The target is a nuclear transport factor 2 family protein from Bacteroidota.

Target sequence, possibly a single domain of the protein: MKPTQLVFNFQLIEDKLNDAYVNNDCEKLEELLSNGWSIVEPSFGIISKTDFLKLMKEGKLVHSKMRKEVLQVKNFENIVIVISKGKNIGEYLNVPFDIEVWVTNIFRIENSRWVCILTQEAPIPCVVA

Starting binder sequence: GRRAAFFAATRAGRRLMARLLRKYGLDEEHAPFLLRIFSYQTGRGSPRDAERFVREVAARQRR

Predicted complex (target, then binder):
């Protein structure tokens, strides 16, 4: 697969994942995230799949828009590393957020499907001028 | 304008957020996500700013 086609294909995969977050589609997220998936971020450290989805199932974490542009894809056959940048927009406990992030997602082939096994986010602080 | 300042996304920042949540009757399990919003969206991180933020969060829960 050519490099530009790989970026295009993983942009589609990223879009499906991000759409599942925005739609609060926890059944789809169960499919798209591996059982051992976790998310890593400076403010909260490591949060497991179970704990993260619980926040969504309970209505505490809601996304209204999530768009990330895939910038780089590193292919190691059955493991792919995707680097993207974009925004997470939503609410936590009805407190609005609109946070720009660098994202690294690691995907693995499971049952002929790419599933995300790890998400690392590096939020970009708002610059107050 | 003011420059964005600092590292509220720290161990001290997480502990401060947890203490403030307890003070205002909120579950400290919310500290990670609320710290993220406070840290990366406000661009400010004084303990006074954090307390004001938590008071506003608590008020939103009563509505």
């Amino acid at each position: 697969m050519k490099p530009t086609q790989l970026v295009f294909n993983f942009q589609l995969i990223e879009d499906k994942l991000n759409d599942a977050y925005v739609n609060n589609d926890c059944e789809k997220l169960e499919e798209l995230l591996s059982n051992g998936w976790s998310i890593v971020e400076p403010s909260f450290g490591i949060i497991s799949k179970t704990d993260f989805l619980k926040l969504m199932k309970e209505g505490k974490l809601v996304h209204s828009k999530m768009r990330k542009e895939v910038l780089q894809v590193k292919n190691f056959e059955n493991i792919v590393i995707v680097i993207s940048k974009g925004k997470n927009i939503g609410e936590y406990l009805n407190v609005p957020f609109d946070i720009e992030v660098w994202v690294t997602n690691i995907f693995r082939i499971e049952n002929s499907r790419w599933v995300c096994i790890l998400t690392q986010e590096a939020p970009i602080p708002c610059v107050v001028a | 304008g003011r420059r964005a300042a600092f590292f509220a996304a720290t161990r001290a920042g997480r502990r401060l957020m947890a203490r403030l949540l307890r003070k205002y009757g909120l579950d400290e399990e919310h500290a990670p996500f609320l710290l993220r919003i406070f840290s990366y969206q406000t661009g400010r991180g004084s303990p006074r700013d954090a307390e004001r933020f938590v008071r506003e969060v608590a008020a939103r829960q009563r509505r």

All structures and binding outcomes described here came from computation, and none was measured.

The first trial put arginine in place of the binder's Phe33, Tyr40 and Gln41. Phe33 had sat among the target's Phe44, Ile47, Phe52, Leu55, Leu61 and Tyr92. Tyr40 had touched target Pro123 and Pro125 and shared a backbone hydrogen bond with Cys126, while Gln41 had met target Phe97 and the backbone of Asp98. Together the swaps were predicted to be severely damaging, and the starting design remained the parent sequence. No reliable bound arrangement emerged. Bringing so much charge to a largely nonpolar surface was probably costly, though no single swap could be blamed.

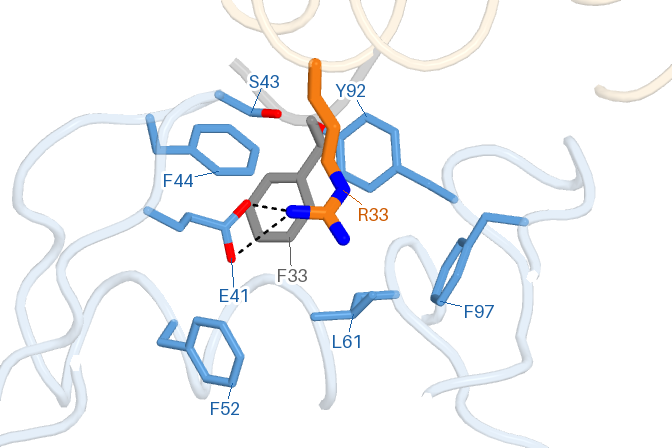
Arginine (orange) in place of Phe33 (gray), with target residues in blue, including Phe44, Phe52, Leu61 and Tyr92. Throughout, dashed lines are the polar contacts of just the one model drawn; the text follows the consensus of the predictions, so the two can differ.

The second trial tested arginine in place of Tyr40 alone, at the second-helix position facing target Pro123, Pro125 and Cys126. This variant was predicted to bind worse and was dropped. Arginine reached target Ile99 and Cys126 and hydrogen-bonded to the backbone of Ile124, but left both prolines. A flexible, charged chain may have suited this site less well than a flat, polar ring.

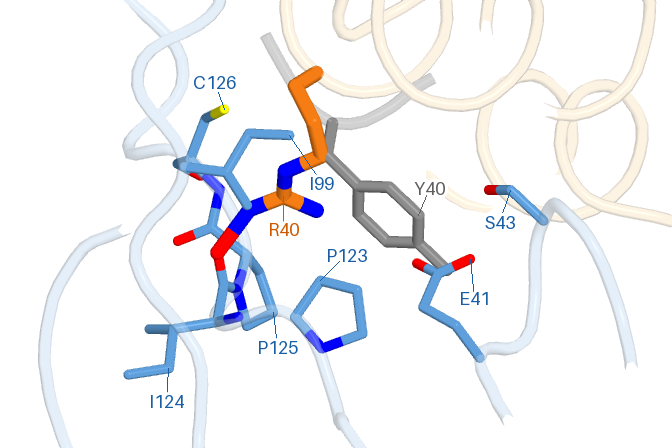
Arginine in place of Tyr40, near target Ile99, Ile124 and Cys126.

Next came histidine in place of Tyr40, beside the same target prolines. The swap was predicted to be tolerated, and with no gain the parent sequence kept tyrosine. Histidine met the same target residues as arginine had, so the contacts did not explain the difference. Its compact polar ring may simply have been a closer stand-in for tyrosine.

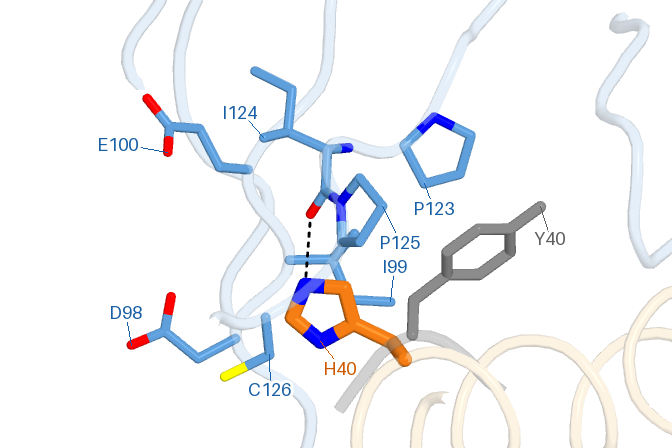
Histidine in place of Tyr40, with target Ile99, Pro123, Ile124 and Cys126.

Alanine was then tried in place of Pro32, which rested against target Phe44 from the binder's second helix. It was predicted to destabilize the complex, so proline stayed. Alanine still touched Phe44, while binder Phe33 lost target Phe52 and binder Ala5 gained target Pro125. Proline's ring restricts the backbone, and that rigidity may have helped position this part of the helix.

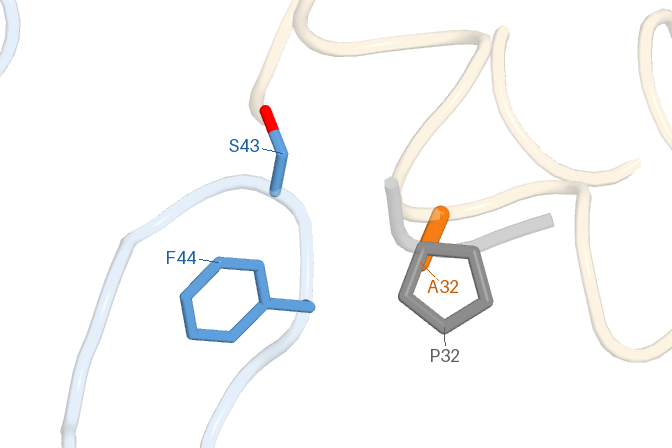
Alanine in place of Pro32, beside target Ser43 and Phe44.

The fifth trial put aspartate in place of His30, which had touched the target's Lys60, Tyr92 and Leu93 and hydrogen-bonded to Tyr92. The swap was predicted to be advantageous and entered the parent sequence. Aspartate kept the Tyr92 hydrogen bond and the Leu93 contact, and formed a salt bridge with Lys60, which binder Glu29 gave up. Binder Phe33 exchanged target Ile47 and Phe52 for Phe97. The likely benefit was a carboxylate able both to pair with the lysine and to accept a hydrogen bond from the tyrosine.

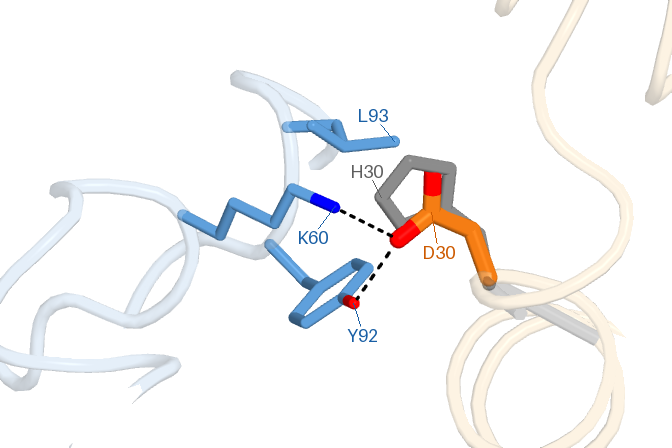
Aspartate in place of His30, with target Lys60, Tyr92 and Leu93.

In the binder's third helix, asparagine went in place of Gln61, which had hydrogen-bonded to the backbone of target Leu93. The resulting design was predicted to bind better and became the parent sequence. Asparagine retained that bond, nestled against Leu93 and added a hydrogen bond to target Asn94. Binder Arg60 also came to rest against Asn94, and binder Asp30 against target Lys60. One methylene shorter, the amide probably fitted this target loop more closely.

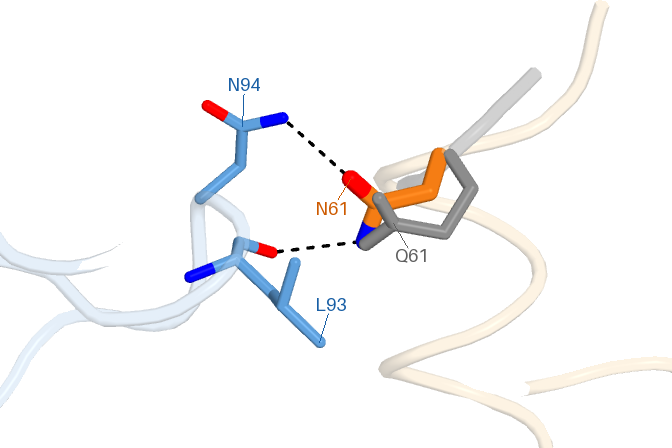
Asparagine in place of Gln61, next to target Leu93 and Asn94.

The seventh trial placed leucine in the same helix in place of Phe53, whose ring lay against target Val95. This was predicted to destabilize the complex greatly, and it was discarded. Leucine only grazed Val95, and binder Tyr40 shifted from target Ile99 toward Pro125. The smaller side chain apparently lacked the reach to cover the valine, and may also have supported the binder's own fold less well.

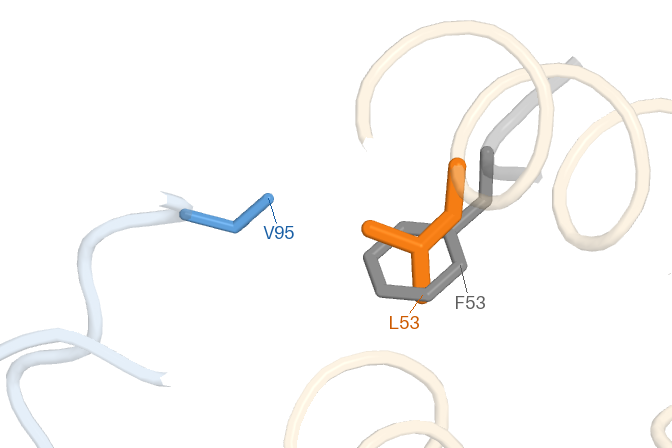
Leucine in place of Phe53, with target Val95.

Serine in place of Ala4 altered a binder loop residue with no lasting hold on the target. Predicted binding was essentially unchanged, and the parent sequence stood. Serine likewise stayed clear of the target, although binder Leu35 picked up target Ser43. A small swap away from the interface presumably had little to act on.

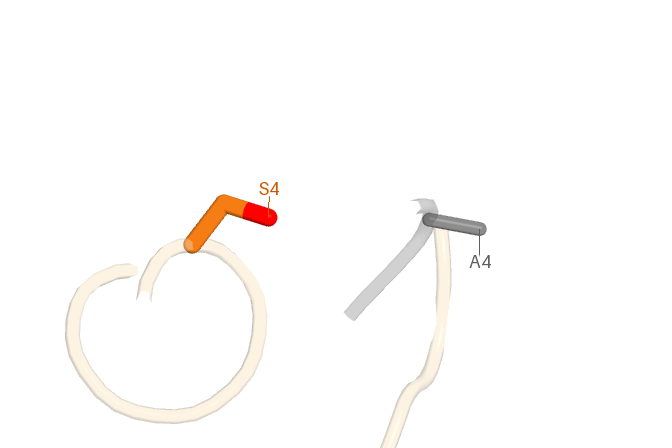
Serine in place of Ala4, with the old binder overlaid on the new pose and no target residue near enough to draw.

The ninth trial used phenylalanine in place of Tyr40. In the current parent sequence, this tyrosine touched target Ile99, Pro123 and Cys126 and hydrogen-bonded to the backbones of Glu100 and Ile124. The swap was predicted to be damaging and was not kept. Phenylalanine lay against target Pro123 and Pro125 with a backbone hydrogen bond to Cys126, but the Glu100 and Ile124 bonds were gone. Read alongside the histidine and arginine trials, this suggested that the site favored a ring carrying a hydrogen-bonding group.

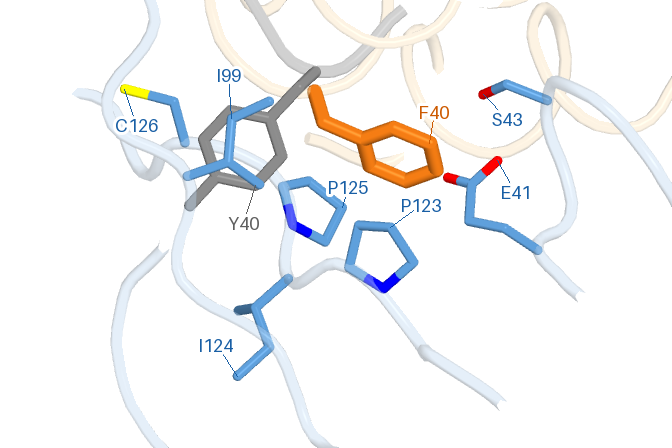
Phenylalanine in place of Tyr40, with target Ile99, Pro123, Pro125 and Cys126.

The tenth trial combined proline in place of Arg11, leucine in place of Ala12 and leucine in place of Ser39. The first two positions, in the binder's first helix, had no persistent target contact, and Ser39 only brushed target Ser43. The combination was predicted to stabilize the complex, and all three swaps were carried forward. None of the new side chains gripped the target. Instead, binder Arg14 settled against target Ser43, and binder Asp27 and Glu29 gained salt bridges to target Lys60 and Lys54, respectively, while binder Ile37 lost target Val95. The benefit may have come indirectly from adjusted helix packing, and could not be assigned to one swap.

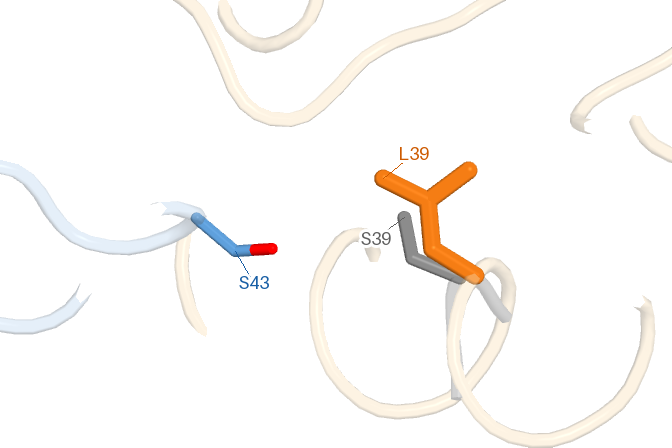
Leucine in place of Ser39, near target Ser43.

Another trial brought glycine in place of Ala9, glutamine in place of Leu34 and valine in place of Ile37. Ala9 had touched the target's Pro42 and Ser43, Leu34 its Tyr92, and Ile37 its Phe97. This design was predicted to bind far worse and was set aside. It could not be placed on the target with confidence. Each swap removed nonpolar surface or made it polar, which plausibly undermined the interface, but their separate effects were unknown.

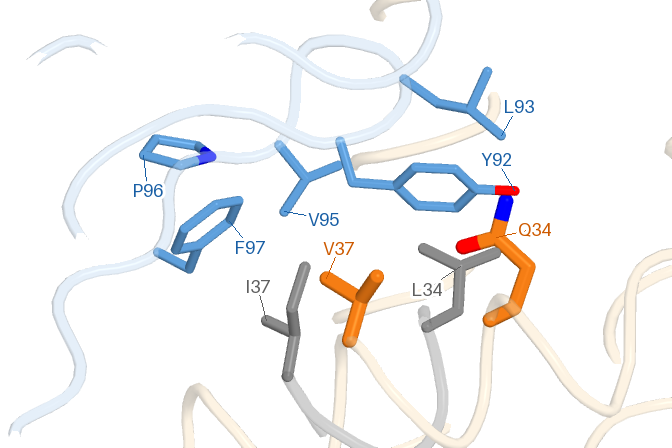
Valine in place of Ile37 and glutamine in place of Leu34, with target Tyr92, Val95 and Phe97.

The twelfth trial put asparagine in place of Asp27, a binder loop residue salt-bridged to target Lys60. The swap was predicted to be neutral, leaving the parent sequence as it was. Asparagine made no stable target contact, and binder Glu29 lost its bridge to target Lys54. These pairings seemingly added little, perhaps because water competes well for charges at the edge of an interface.

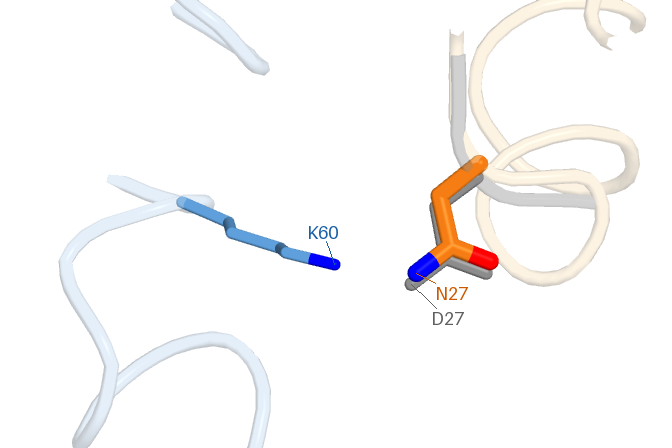
Asparagine in place of Asp27, with target Lys60.

Arginine in place of Glu29 then reversed a binder charge that had paired with target Lys54 and Lys60 while lying near the like-charged target Glu58. It was predicted to be tolerated, without an advantage that would displace glutamate. Arginine did not engage the target. Relief from repulsion by Glu58 may have offset the lost salt bridges, or both effects may have been small.

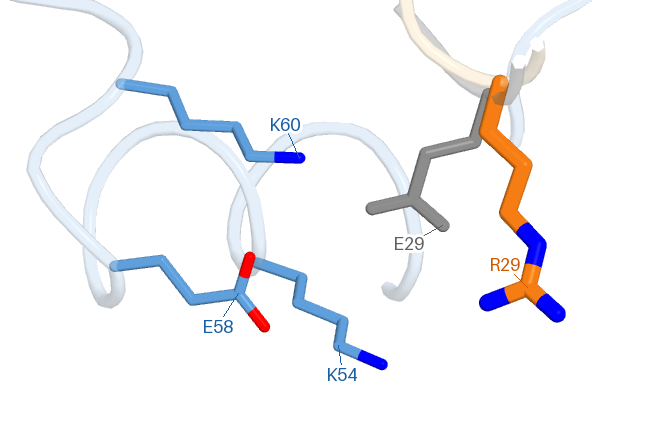
Arginine in place of Glu29, with target Lys54, Glu58 and Lys60.

The fourteenth trial joined serine in place of Ala4, asparagine in place of Ala9 and methionine in place of Phe33. Ala4 had been away from the target, Ala9 against its Pro42 and Ser43, and Phe33 among its Phe44, Leu61, Tyr92 and Phe97. The set was predicted to be damaging and was rejected. Asparagine kept alanine's partners, but methionine traded target Leu61 and Phe97 for Phe52 and Leu55, and binder Arg14 lost its packing with target Ser43. Since the serine swap had been neutral alone, the other two were likelier causes, possibly through lost aromatic packing or crowding at position 9.

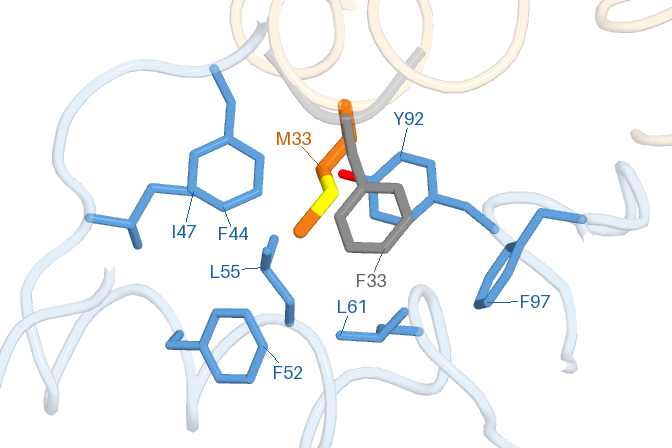
Methionine in place of Phe33, among target Phe44, Phe52, Leu55, Leu61, Tyr92 and Phe97.

Isoleucine followed in place of Pro32, the binder residue against target Phe44. A large destabilization of the complex was predicted, and proline was retained. Isoleucine touched both Phe44 and target Ile47, but binder Glu29 lost target Lys54, and the backbone of binder Arg60 lost its hydrogen bond to target Asn94. With both a smaller and a larger side chain faring worse, proline's particular shape and backbone constraint appeared to matter more than added contact.

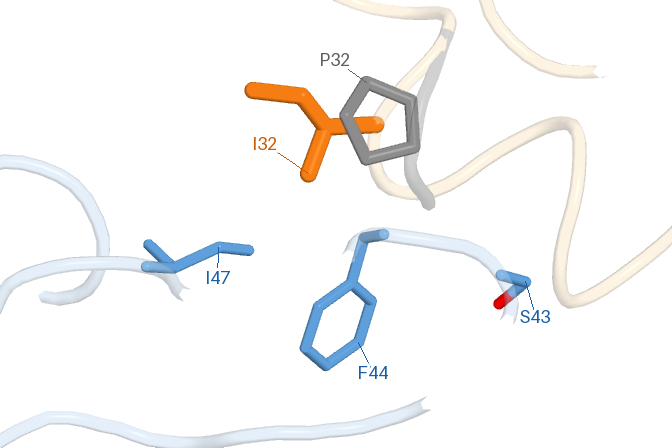
Isoleucine in place of Pro32, beside target Phe44 and Ile47.

The sixteenth trial introduced threonine in place of Arg14, proline in place of Leu34 and asparagine in place of Tyr40. Arg14 had hydrogen-bonded to the backbones of target Pro42 and Ser43 and leaned on Ser43 and Phe44. Leu34 had touched target Tyr92, and Tyr40 had spanned target Ile99, Pro123 and Cys126 with hydrogen bonds to nearby backbone. Much worse binding was predicted, so none was adopted. Threonine scarcely reached Ser43, asparagine kept only Ile99, and proline still touched Tyr92. The shorter side chains and a proline within the second helix could each have contributed.

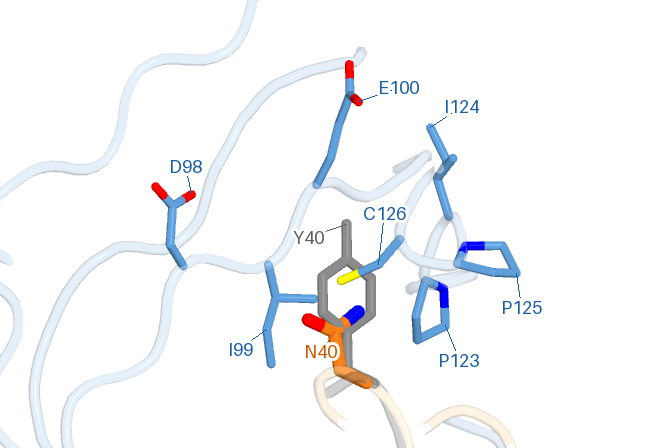
Asparagine in place of Tyr40, with target Ile99, Glu100, Pro123 and Cys126.

Leucine was next put in place of Ile37, which lay against target Phe97. The swap was predicted to destabilize the complex, and the parent sequence kept isoleucine. Leucine touched target Val95 as well as Phe97, yet binder Phe33 lost Phe97, and binder Arg14 and Glu29 lost contacts with target Ser43 and Lys54, respectively. Although the two side chains are similar in size, leucine's different branching may have unsettled neighboring packing.

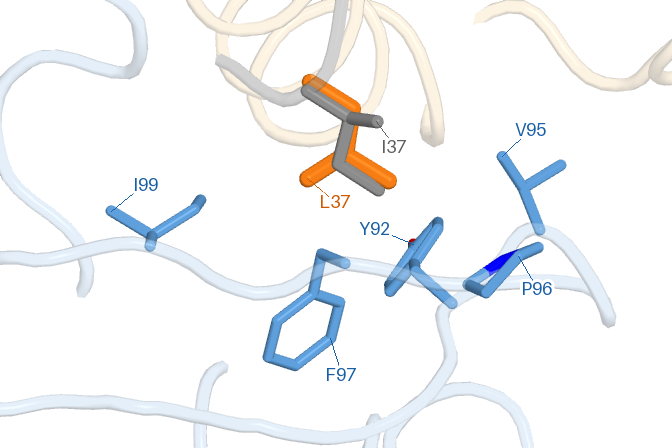
Leucine in place of Ile37, with target Val95 and Phe97.

The eighteenth trial put asparagine in place of both Phe33 and Arg60, and tyrosine in place of Asn61. Phe33 had occupied the target's aromatic patch, Arg60 had engaged target Asn94 and Val95, and Asn61 had hydrogen-bonded to target Leu93 and Asn94. These swaps were predicted to be highly damaging and were left behind. Binder Asn33 kept only target Tyr92, Asn60 lost touch with the target, and Tyr61 rested on Leu93 without hydrogen bonds. The simultaneous loss of nonpolar packing and loop hydrogen bonds probably explained the result.

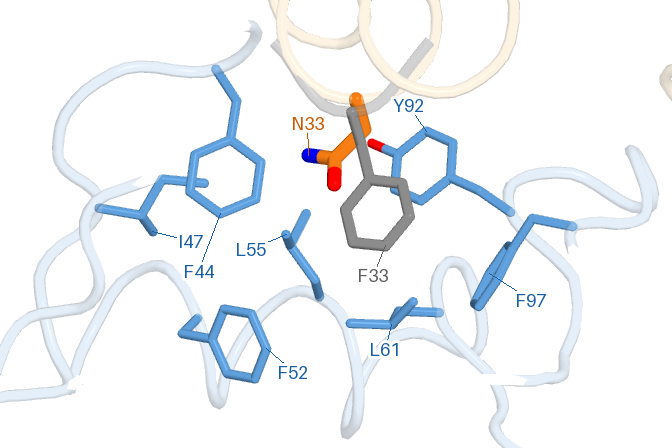
Asparagine in place of Phe33, with target Phe44, Leu61, Tyr92 and Phe97.

Lysine in place of Asp27 put a positive charge where the binder had paired with target Lys60. No real change in binding was predicted, and aspartate remained. Lysine held no target contact and binder Glu29 lost target Lys54, while binder Ile37 and Tyr40 gained target Val95 and Ile124, respectively. As with asparagine, the result suggested that this salt bridge was dispensable.

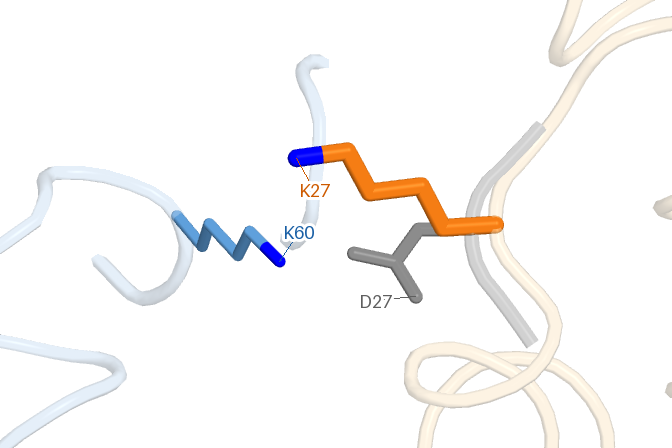
Lysine in place of Asp27, with target Lys60.

The best design overall was the parent sequence established in the tenth trial, carrying Pro11, Leu12, Asp30, Leu39 and Asn61. It was predicted to bind far better than the starting design, with a confidently modelled interface.

Final binder sequence: GRRAAFFAATPLGRRLMARLLRKYGLDEEDAPFLLRIFLYQTGRGSPRDAERFVREVAARNRR

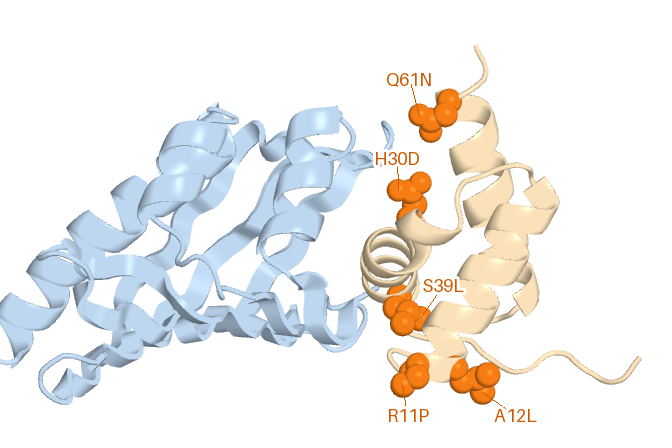
The final complex, with the target in pale blue, the binder in pale orange and side chains that differ from the start as orange spheres.

The predictions favored a binder whose second helix laid closely fitting nonpolar side chains across the target's Phe44, Leu61, Tyr92 and Phe97. Proline was preferred at binder position 32 and isoleucine at 37. Phe33 and Leu34 also covered this patch, and every design replacing them fared worse, though always alongside other swaps. Position 40 called for a polar ring, tyrosine or histidine, near target Ile99 and Cys126, and position 53 for phenylalanine against target Val95.

Around this core, the predictions favored short polar side chains: aspartate at binder position 30 for target Lys60 and Tyr92, and asparagine at 61 for target Leu93 and Asn94. Binder Arg14 and Arg60 supplied further hydrogen bonds, though neither was tested alone, and Arg36, which paired with target Glu41 and Glu121, was never varied. Pro11, Leu12 and Leu39 were supported only as a group, while positions 4, 27 and 29 were permissive. The changes to avoid were replacing Pro32, shrinking Phe53, altering the branching of Ile37, removing the ring or the polar group at position 40, and crowding the nonpolar face with charged or polar side chains.